A binder for this cupin domain-containing protein faces a mixed chemical problem. The site combines β-strands bearing aromatic side chains with an acidic loop, so a small helical protein must cover nonpolar rings while accommodating charges and exposed backbone groups.

Target sequence: MTVIIKRQATPEEQQASQHWALWESGETDRFAYQYDQDVQFVVQSGEAVIHSPGNPPVAIAAGNHVTIRKGVDGLWAIRTPVVNRYQYL

Starting minibinder: GESPFERARRVLRELVANRRKRSKAEMLRILKELFREMHELGGMGSKEAEAFNVEANAVARMVRAMPQ

This is the structural model for those sequences.
Amino acid sequence: MTVIIKRQATPEEQQASQHWALWESGETDRFAYQYDQDVQFVVQSGEAVIHSPGNPPVAIAAGNHVTIRKGVDGLWAIRTPVVNRYQYL
Amino acid sequence: GESPFERARRVLRELVANRRKRSKAEMLRILKELFREMHELGGMGSKEAEAFNVEANAVARMVRAMPQ
């Protein structure tokens, strides 16, 4: 079972996420990553689409809360530079 | 030996030190390749990648601000 779960972050999650580590995509337009741990993040800015085999593409944007489960083979297609606050679970 | 993230940060320092020897376009191409390589090594959520990510994005902002 391959799972990327997207929803709108709650105000509480937005506030809590300010303590999480920061990641910026920078000059990347795409990259592939195989997840070996569950991760959650709240998108601070930017837009991307995450592709993974056997699943529909997941578009992400500012305000989204996203969980990516261990085992996902993700391909990120960056539309505009992304800034995330992330935390391993 | 030197970790991939330590090597990448050394490449960033070399890029800054030699900024007058390369065009803005060439520097952006080097940065794009480096970002892709490091994201593919450590992912969006890698704890090991945080220091590289901060430094690389500061360098990218400097390069985008360059004339040319």
């Amino acid at each position: 079972m391959t799972v990327i779960i997207k929803r709108q972050a709650t105000p509480e999650e937005q506030q809590a996420s300010q303590h999480w580590a920061l990641w910026e995509s920078g000059e990347t337009d795409r990259f592939a990553y195989q997840y070996d741990q569950d991760v959650q993040f709240v998108v601070q800015s930017g837009e991307a689409v995450i592709h993974s085999p056997g699943n529909p593409p997941v578009a992400i944007a500012a305000g989204n809360h996203v969980t990516i489960r261990k085992g996902v083979d993700g391909l990120w297609a960056i539309r505009t530079p992304v800034v995330n606050r992330y935390q391993y679970l | 030996g030197e970790s991939p993230f330590e090597r990448a940060r050394r490449v960033l320092r070399e890029l800054v030190a030699n900024r007058r020897k390369r065009s803005k376009a060439e520097m952006l191409r080097i940065l794009k390749e480096l970002f892709r390589e490091m994201h593919e090594l450590g992912g969006m959520g890698s704890k090991e990648a945080e220091a590289f990510n901060v430094e690389a994005n500061a360098v990218a902002r400097m390069v985008r601000a360059m004339p040319q």

The structures and all effects on binding are computed predictions, not measurements. Each round makes one mutation in the binder, starting from the best design so far and compared with it.

## Round 1: position 35

The first mutation puts methionine in place of Phe35, which lies in helix 2 against the target's loop residues Ser25, Gly26 and Glu27. The variant ranks higher and is carried forward. Methionine gives up the Ser25 contact, while the backbones of binder Lys32 and Arg36 gain hydrogen bonds to target Thr28 and binder His39 loses its own. A flexible side chain may let the helix settle better against the loop.

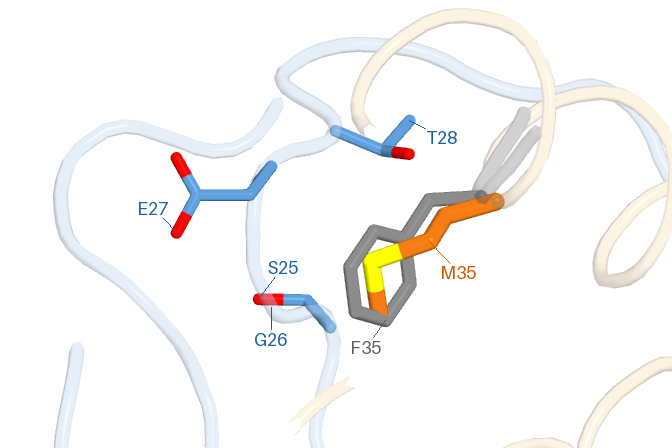
Methionine (new side chain, orange) in place of Phe35 (old, gray), with target Ser25 through Thr28 in blue. Here and below, any dashes link polar atoms that lie close in one sampled model; a bond that most other predictions lack is treated as absent in the text.

## Round 2: position 40

Glu40, in helix 2, touches target Phe31 and Ala32 and hydrogen-bonds to the latter's backbone. Glycine in its place is predicted to diminish binding. It only grazes target Ala32 and Tyr33, so the lost bond and packing probably account for the decline.

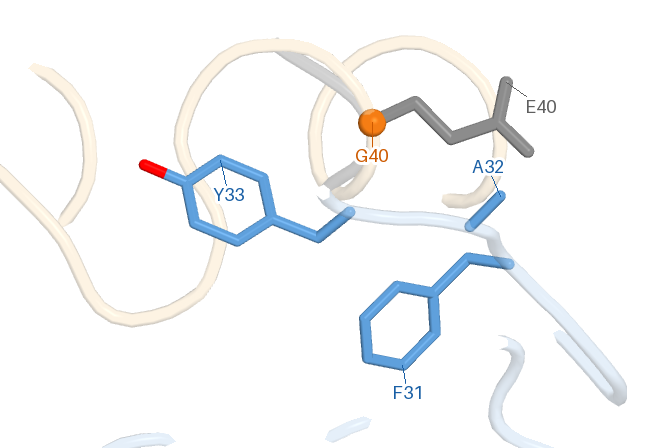
Glycine in place of Glu40, with target Phe31, Ala32 and Tyr33.

## Round 3: position 57

In helix 3, arginine goes in place of Asn57, which rests against target Glu24. This design comes out far behind in the prediction. Arginine forms a salt bridge with Glu24, but binder Arg61 loses its bridge to that residue and binder Asn53 its bond to the Glu24 backbone. The new pairing apparently disrupts a better network.

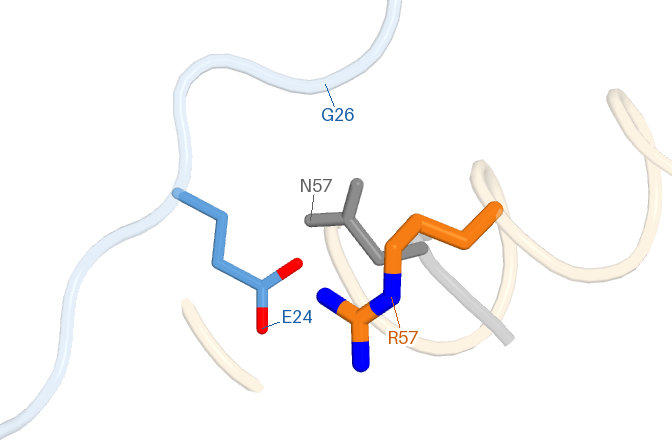
Arginine in place of Asn57, with target Glu24 and Gly26.

## Round 4: position 44

From a binder loop, Met44 reaches target Trp23, Val39, Phe41, Trp76, Asn84 and Tyr86, and its backbone bonds to Tyr86. Asparagine in place of Met44 is strongly disfavored by the calculation. It makes hydrogen bonds to target Trp23 and Tyr35 but retains packing only with Trp76. Polar bonds seem a poor exchange for broad nonpolar contact.

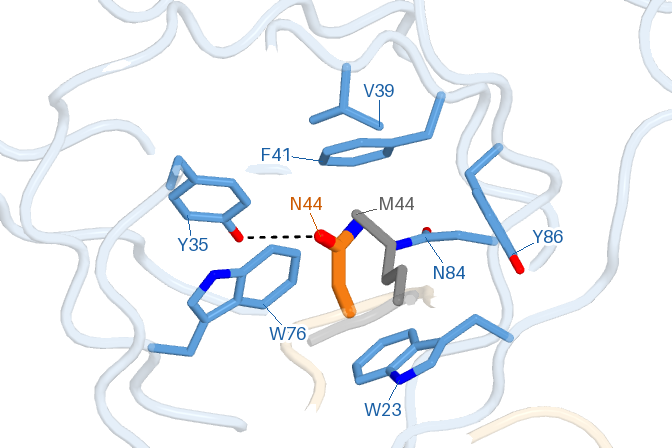
Asparagine in place of Met44, with target residues including Trp23, Tyr35, Trp76 and Tyr86.

## Round 5: position 32

Asparagine is tried in place of Lys32, a helix 2 residue that touches target Glu27, bonds through its backbone to Thr28 and forms a salt bridge with Asp29. The variant ranks far lower. Its position on the target cannot be predicted reliably, so the cause is uncertain, though asparagine lacks both the reach and the charge of lysine.

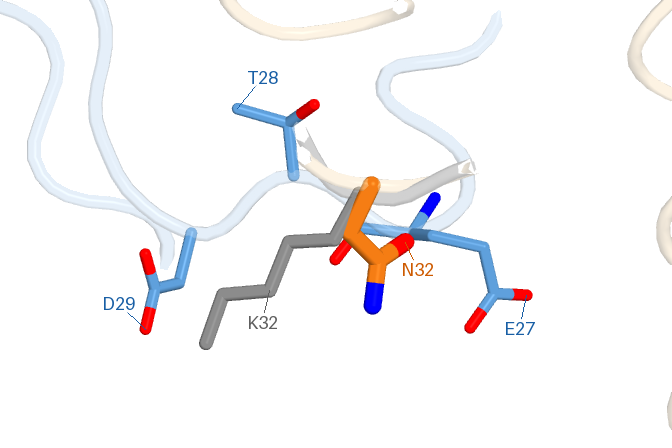
Asparagine in place of Lys32, overlaid on the earlier design's pose, with target Glu27, Thr28 and Asp29.

## Round 6: position 43

The binder's loop residue Gly43 just brushes target Trp23 and Tyr33. Valine in its place is computed to be highly unfavorable. It contacts both rings and target Phe31, but neighboring Met44 loses touch with target Val39, and its backbone bond moves from target Tyr86 to Tyr88. The added bulk probably displaces the loop.

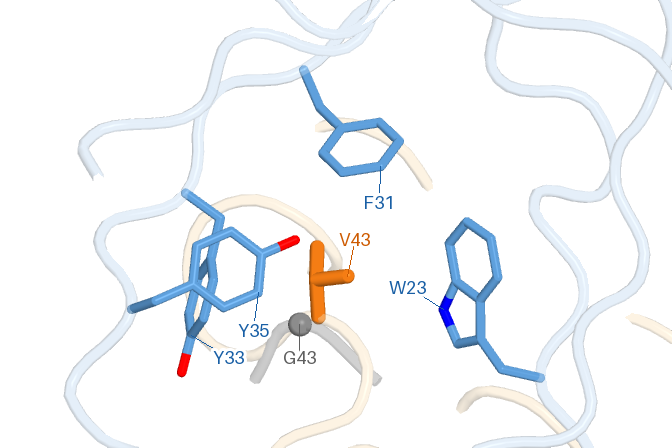
Valine in place of Gly43, with target Trp23, Phe31, Tyr33 and Tyr35.

## Round 7: position 44

Valine goes in place of Met44, the residue lodged among the target's aromatic rings. The mutation is predicted to diminish binding sharply. Only target Tyr86 remains in contact, suggesting that a short, branched side chain cannot span this surface even though it is nonpolar.

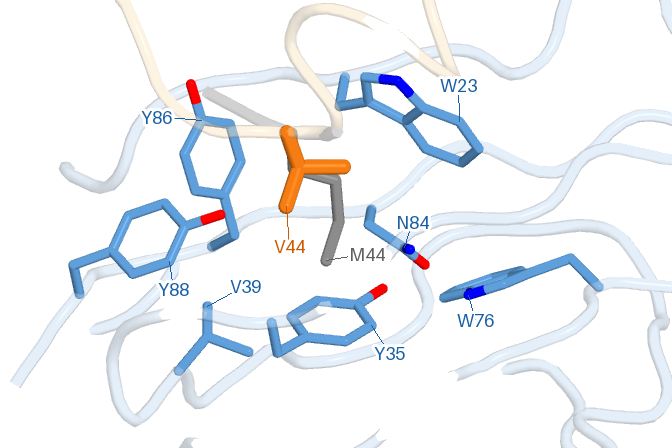
Valine in place of Met44, with target residues including Trp23, Trp76 and Tyr86.

## Round 8: position 44

Proline in place of Met44 alters the same aromatic contacts, and the design ranks lower. Proline lies against target Trp23, Tyr33 and Tyr86, with a backbone bond to Tyr88. This partial coverage may explain why it costs less than asparagine or valine.

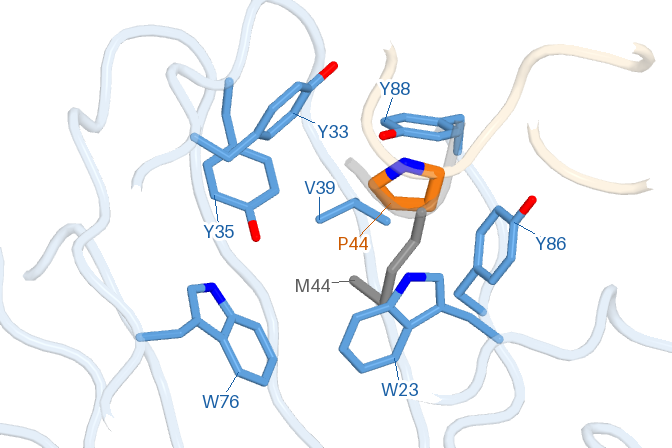
Proline in place of Met44, with target residues including Trp23, Tyr33, Tyr86 and Tyr88.

## Round 9: position 20

Arg20, in helix 1, has no lasting contact with the target. Asparagine in its place leaves the ranking essentially unchanged. It too stays clear of the interface, and arginine is retained.

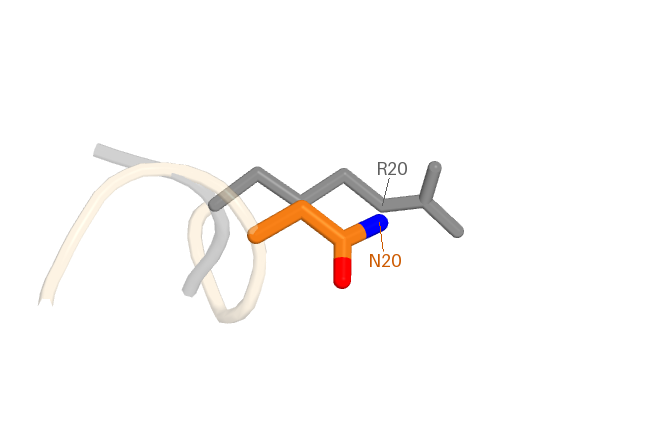
Asparagine in place of Arg20, with no target residue near enough to show.

## Round 10: position 41

Phenylalanine goes in place of Leu41, a helix 2 residue in marginal contact with target Tyr33. The calculation disfavors the change. The ring makes no firmer contact, and binder Gly45 loses its backbone bond to target Tyr86, perhaps because the larger side chain disturbs the adjoining loop.

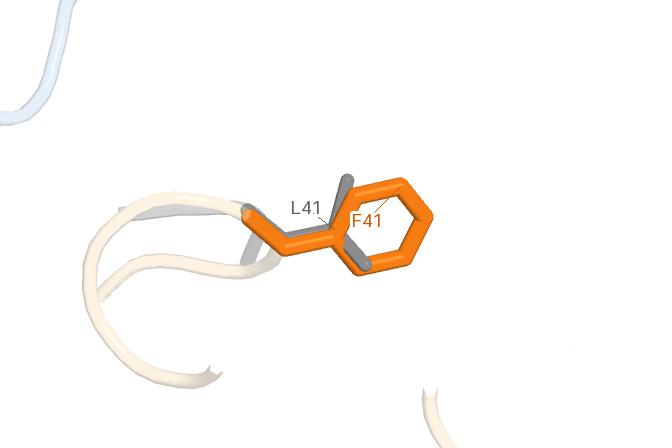
Phenylalanine in place of Leu41, with no target residue close enough to draw.

## Round 11: position 39

His39, in helix 2, contacts target Trp23, Ser25, Thr28 and Phe31, with hydrogen bonds to Trp23 and the Ser25 backbone. Tyrosine in place of His39 is predicted to boost binding, and it joins Met35 in the best design so far. It keeps that packing and the Ser25 bond, but trades the Trp23 bond for one to the backbone of target Glu24. Its longer reach plausibly suits the exposed strand.

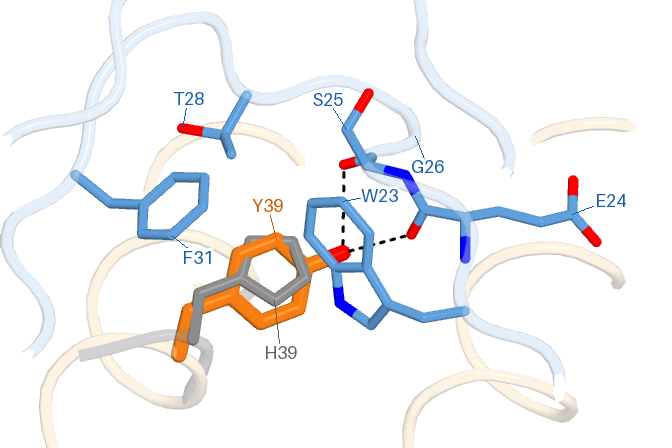
Tyrosine in place of His39, with target Trp23 through Gly26, Thr28 and Phe31.

## Round 12: position 9

Methionine is tried in place of Arg9, a helix 1 residue without persistent target contact. The variant comes out ahead in the prediction and is kept. Met9 makes no steady contact either, although binder Met44 now touches target Phe31. The contacts do not clearly explain the gain.

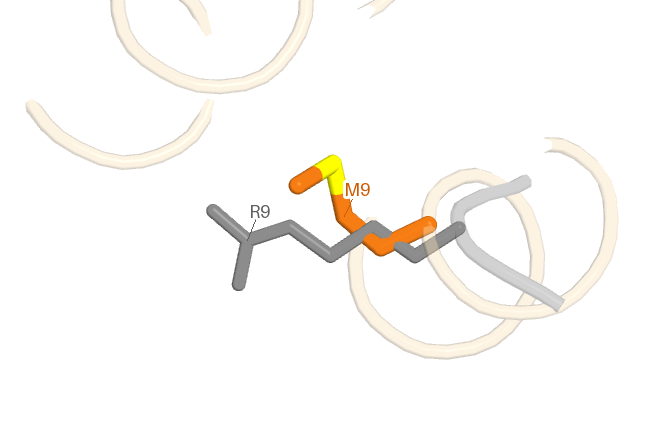
Methionine in place of Arg9, with no target residue near enough to show.

## Round 13: position 20

Aspartate in place of Arg20 reverses a charge away from the interface. The prediction is about level, so arginine stays. Aspartate also finds no stable partner on the target, and charge seems to matter little here.

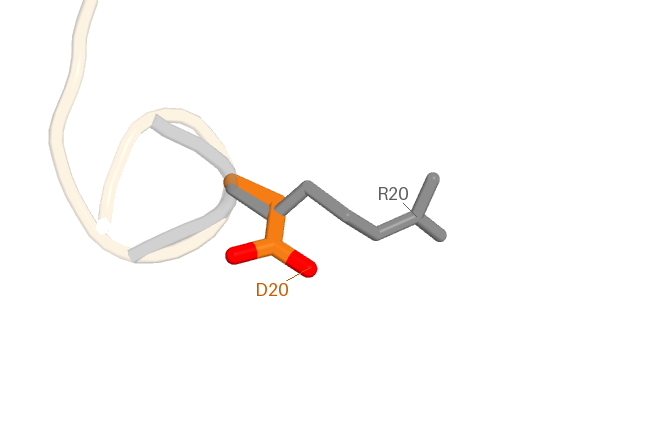
Aspartate in place of Arg20, with no target residue close enough to draw.

## Round 14: position 36

Arg36, in helix 2, leans on target Phe31. Methionine in its place is computed to be unfavorable. That contact survives, but binder Leu31 loses target Glu27 and binder Lys32 loses target Thr28. Arginine may help hold the helix in position along the loop.

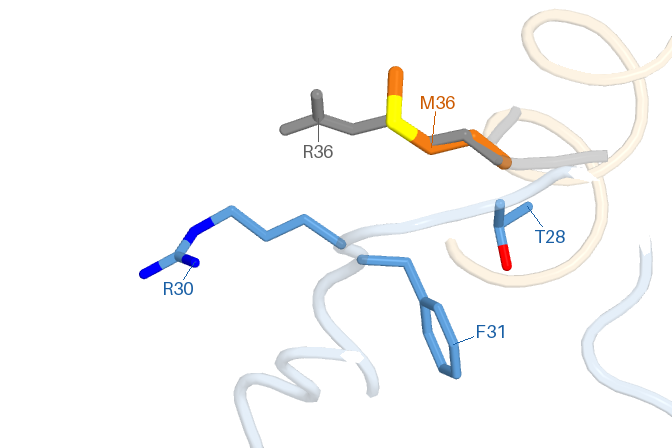
Methionine in place of Arg36, with target Thr28, Arg30 and Phe31.

## Round 15: position 40

Leucine goes in place of Glu40, which contacts target Phe31 and bonds to the Ala32 backbone. The design ranks much lower. Leucine scarcely reaches target Ala32 and Gln34, and binder Leu31 and Lys32 lose contacts with the target loop. Like glycine, it has no side-chain group for the hydrogen bond, and its branched bulk may also shift the helix.

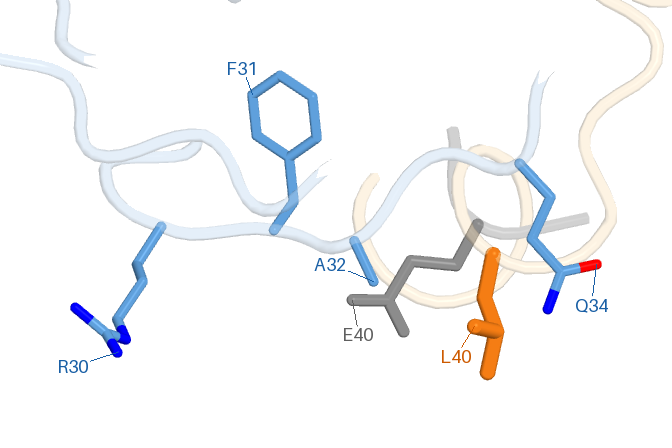
Leucine in place of Glu40, with target Arg30, Phe31, Ala32 and Gln34.

## Round 16: position 32

Lys32 now lies against target Glu27 and Thr28, with its backbone bond to Thr28 and salt bridge to Asp29. Arginine in place of Lys32 is neither favored nor disfavored, and lysine is retained. Arginine preserves everything but the salt bridge. Taken with round 5, this suggests that a long, basic side chain matters more than that particular ion pair.

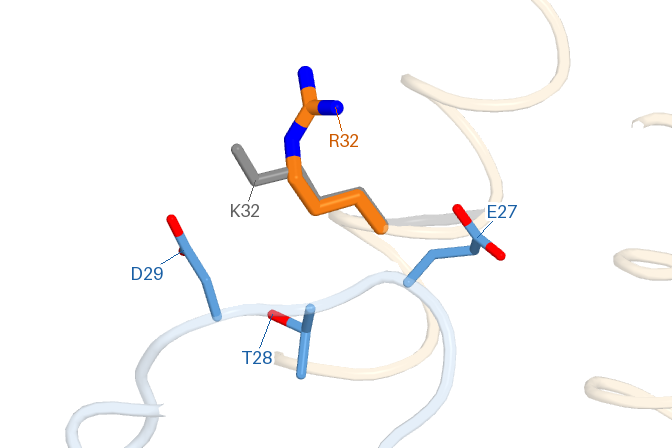
Arginine in place of Lys32, with target Glu27, Thr28 and Asp29.

## Round 17: position 57

Threonine is tried in place of Asn57, which by now both touches target Glu24 and bonds to its backbone. The calculation strongly disfavors it. Threonine keeps the contact without the bond, and binder Gly43 and Met44 lose their backbone bonds to target Tyr33. Asparagine seems to offer a geometry that neither threonine nor arginine matches.

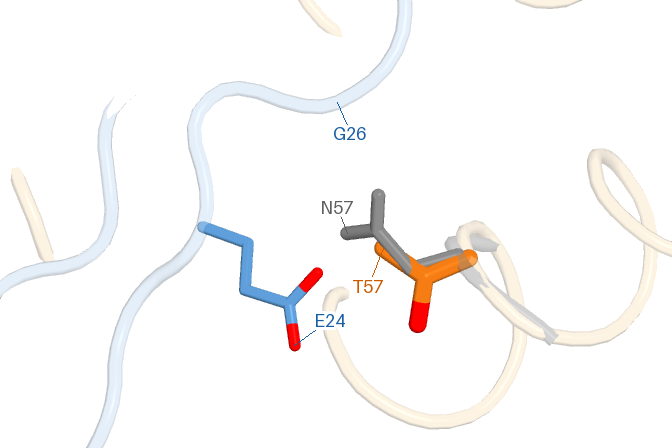
Threonine in place of Asn57, with target Glu24 and Gly26.

## Round 18: position 31

Leu31, in helix 2, sits against target Glu27. With histidine in its place, the design falls far behind in the prediction. Histidine holds no steady contact, and binder Met35 loses target Gly26 and Glu27. The polar ring probably fits poorly where leucine helps seat the target loop.

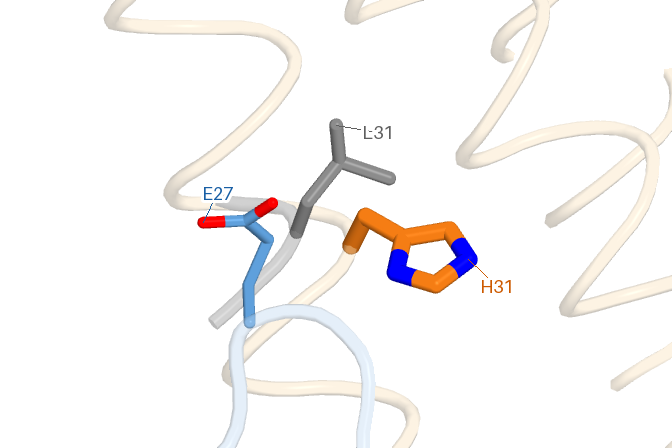
Histidine in place of Leu31, with target Glu27.

## Round 19: position 60

Glutamate goes in place of Ala60, which meets target Glu27 from helix 3. The mutation is computed to be very unfavorable. No dependable bound arrangement emerges, so crowding and repulsion between the two carboxylates remain conjecture.

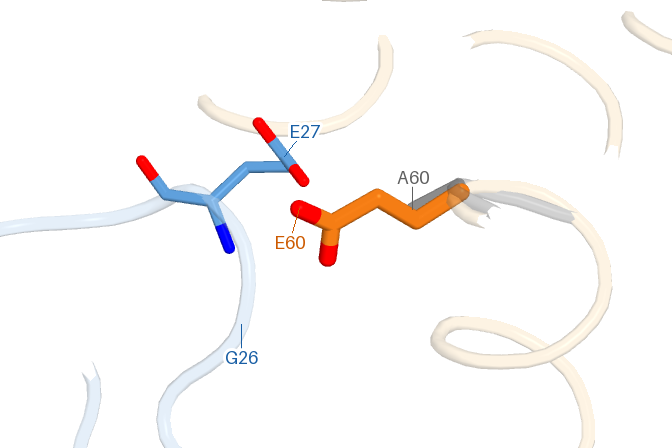
Glutamate in place of Ala60, overlaid on the earlier design's pose, with target Gly26 and Glu27.

## The resulting design

The best design overall comes from round 12, with methionine in place of Arg9, methionine in place of Phe35 and tyrosine in place of His39. It ranks far higher than the start, and its interface is predicted with confidence.

Final sequence: GESPFERAMRVLRELVANRRKRSKAEMLRILKELMREMYELGGMGSKEAEAFNVEANAVARMVRAMPQ

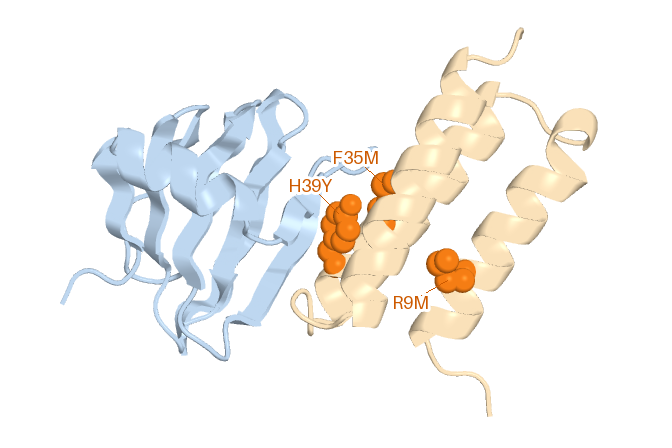
The final complex, with the target pale blue, the binder pale orange and the mutated side chains as orange spheres.

## What the target asks of a binder

Along the target's acidic loop, the predictions favor leucine at binder position 31, a long basic residue at 32, flexible methionine at 35 and small alanine at 60. Binder Arg61 and Arg64, never varied, pair with target Glu24 and Glu27. The target's exposed backbone is best served by well-placed hydrogen-bonding side chains, namely binder Tyr39, Glu40 and Asn57. At the aromatic surface, the calculation prefers arginine at binder position 36 and long, nonpolar methionine at 44, with glycine beside it at 43.

The predictions argue against shortening residue 44, adding bulk at 41 or 43, removing bonds to the target backbone at 40 or 57, and placing an acid at 60. A new contact is expected to help little if it displaces those already holding the binder in place.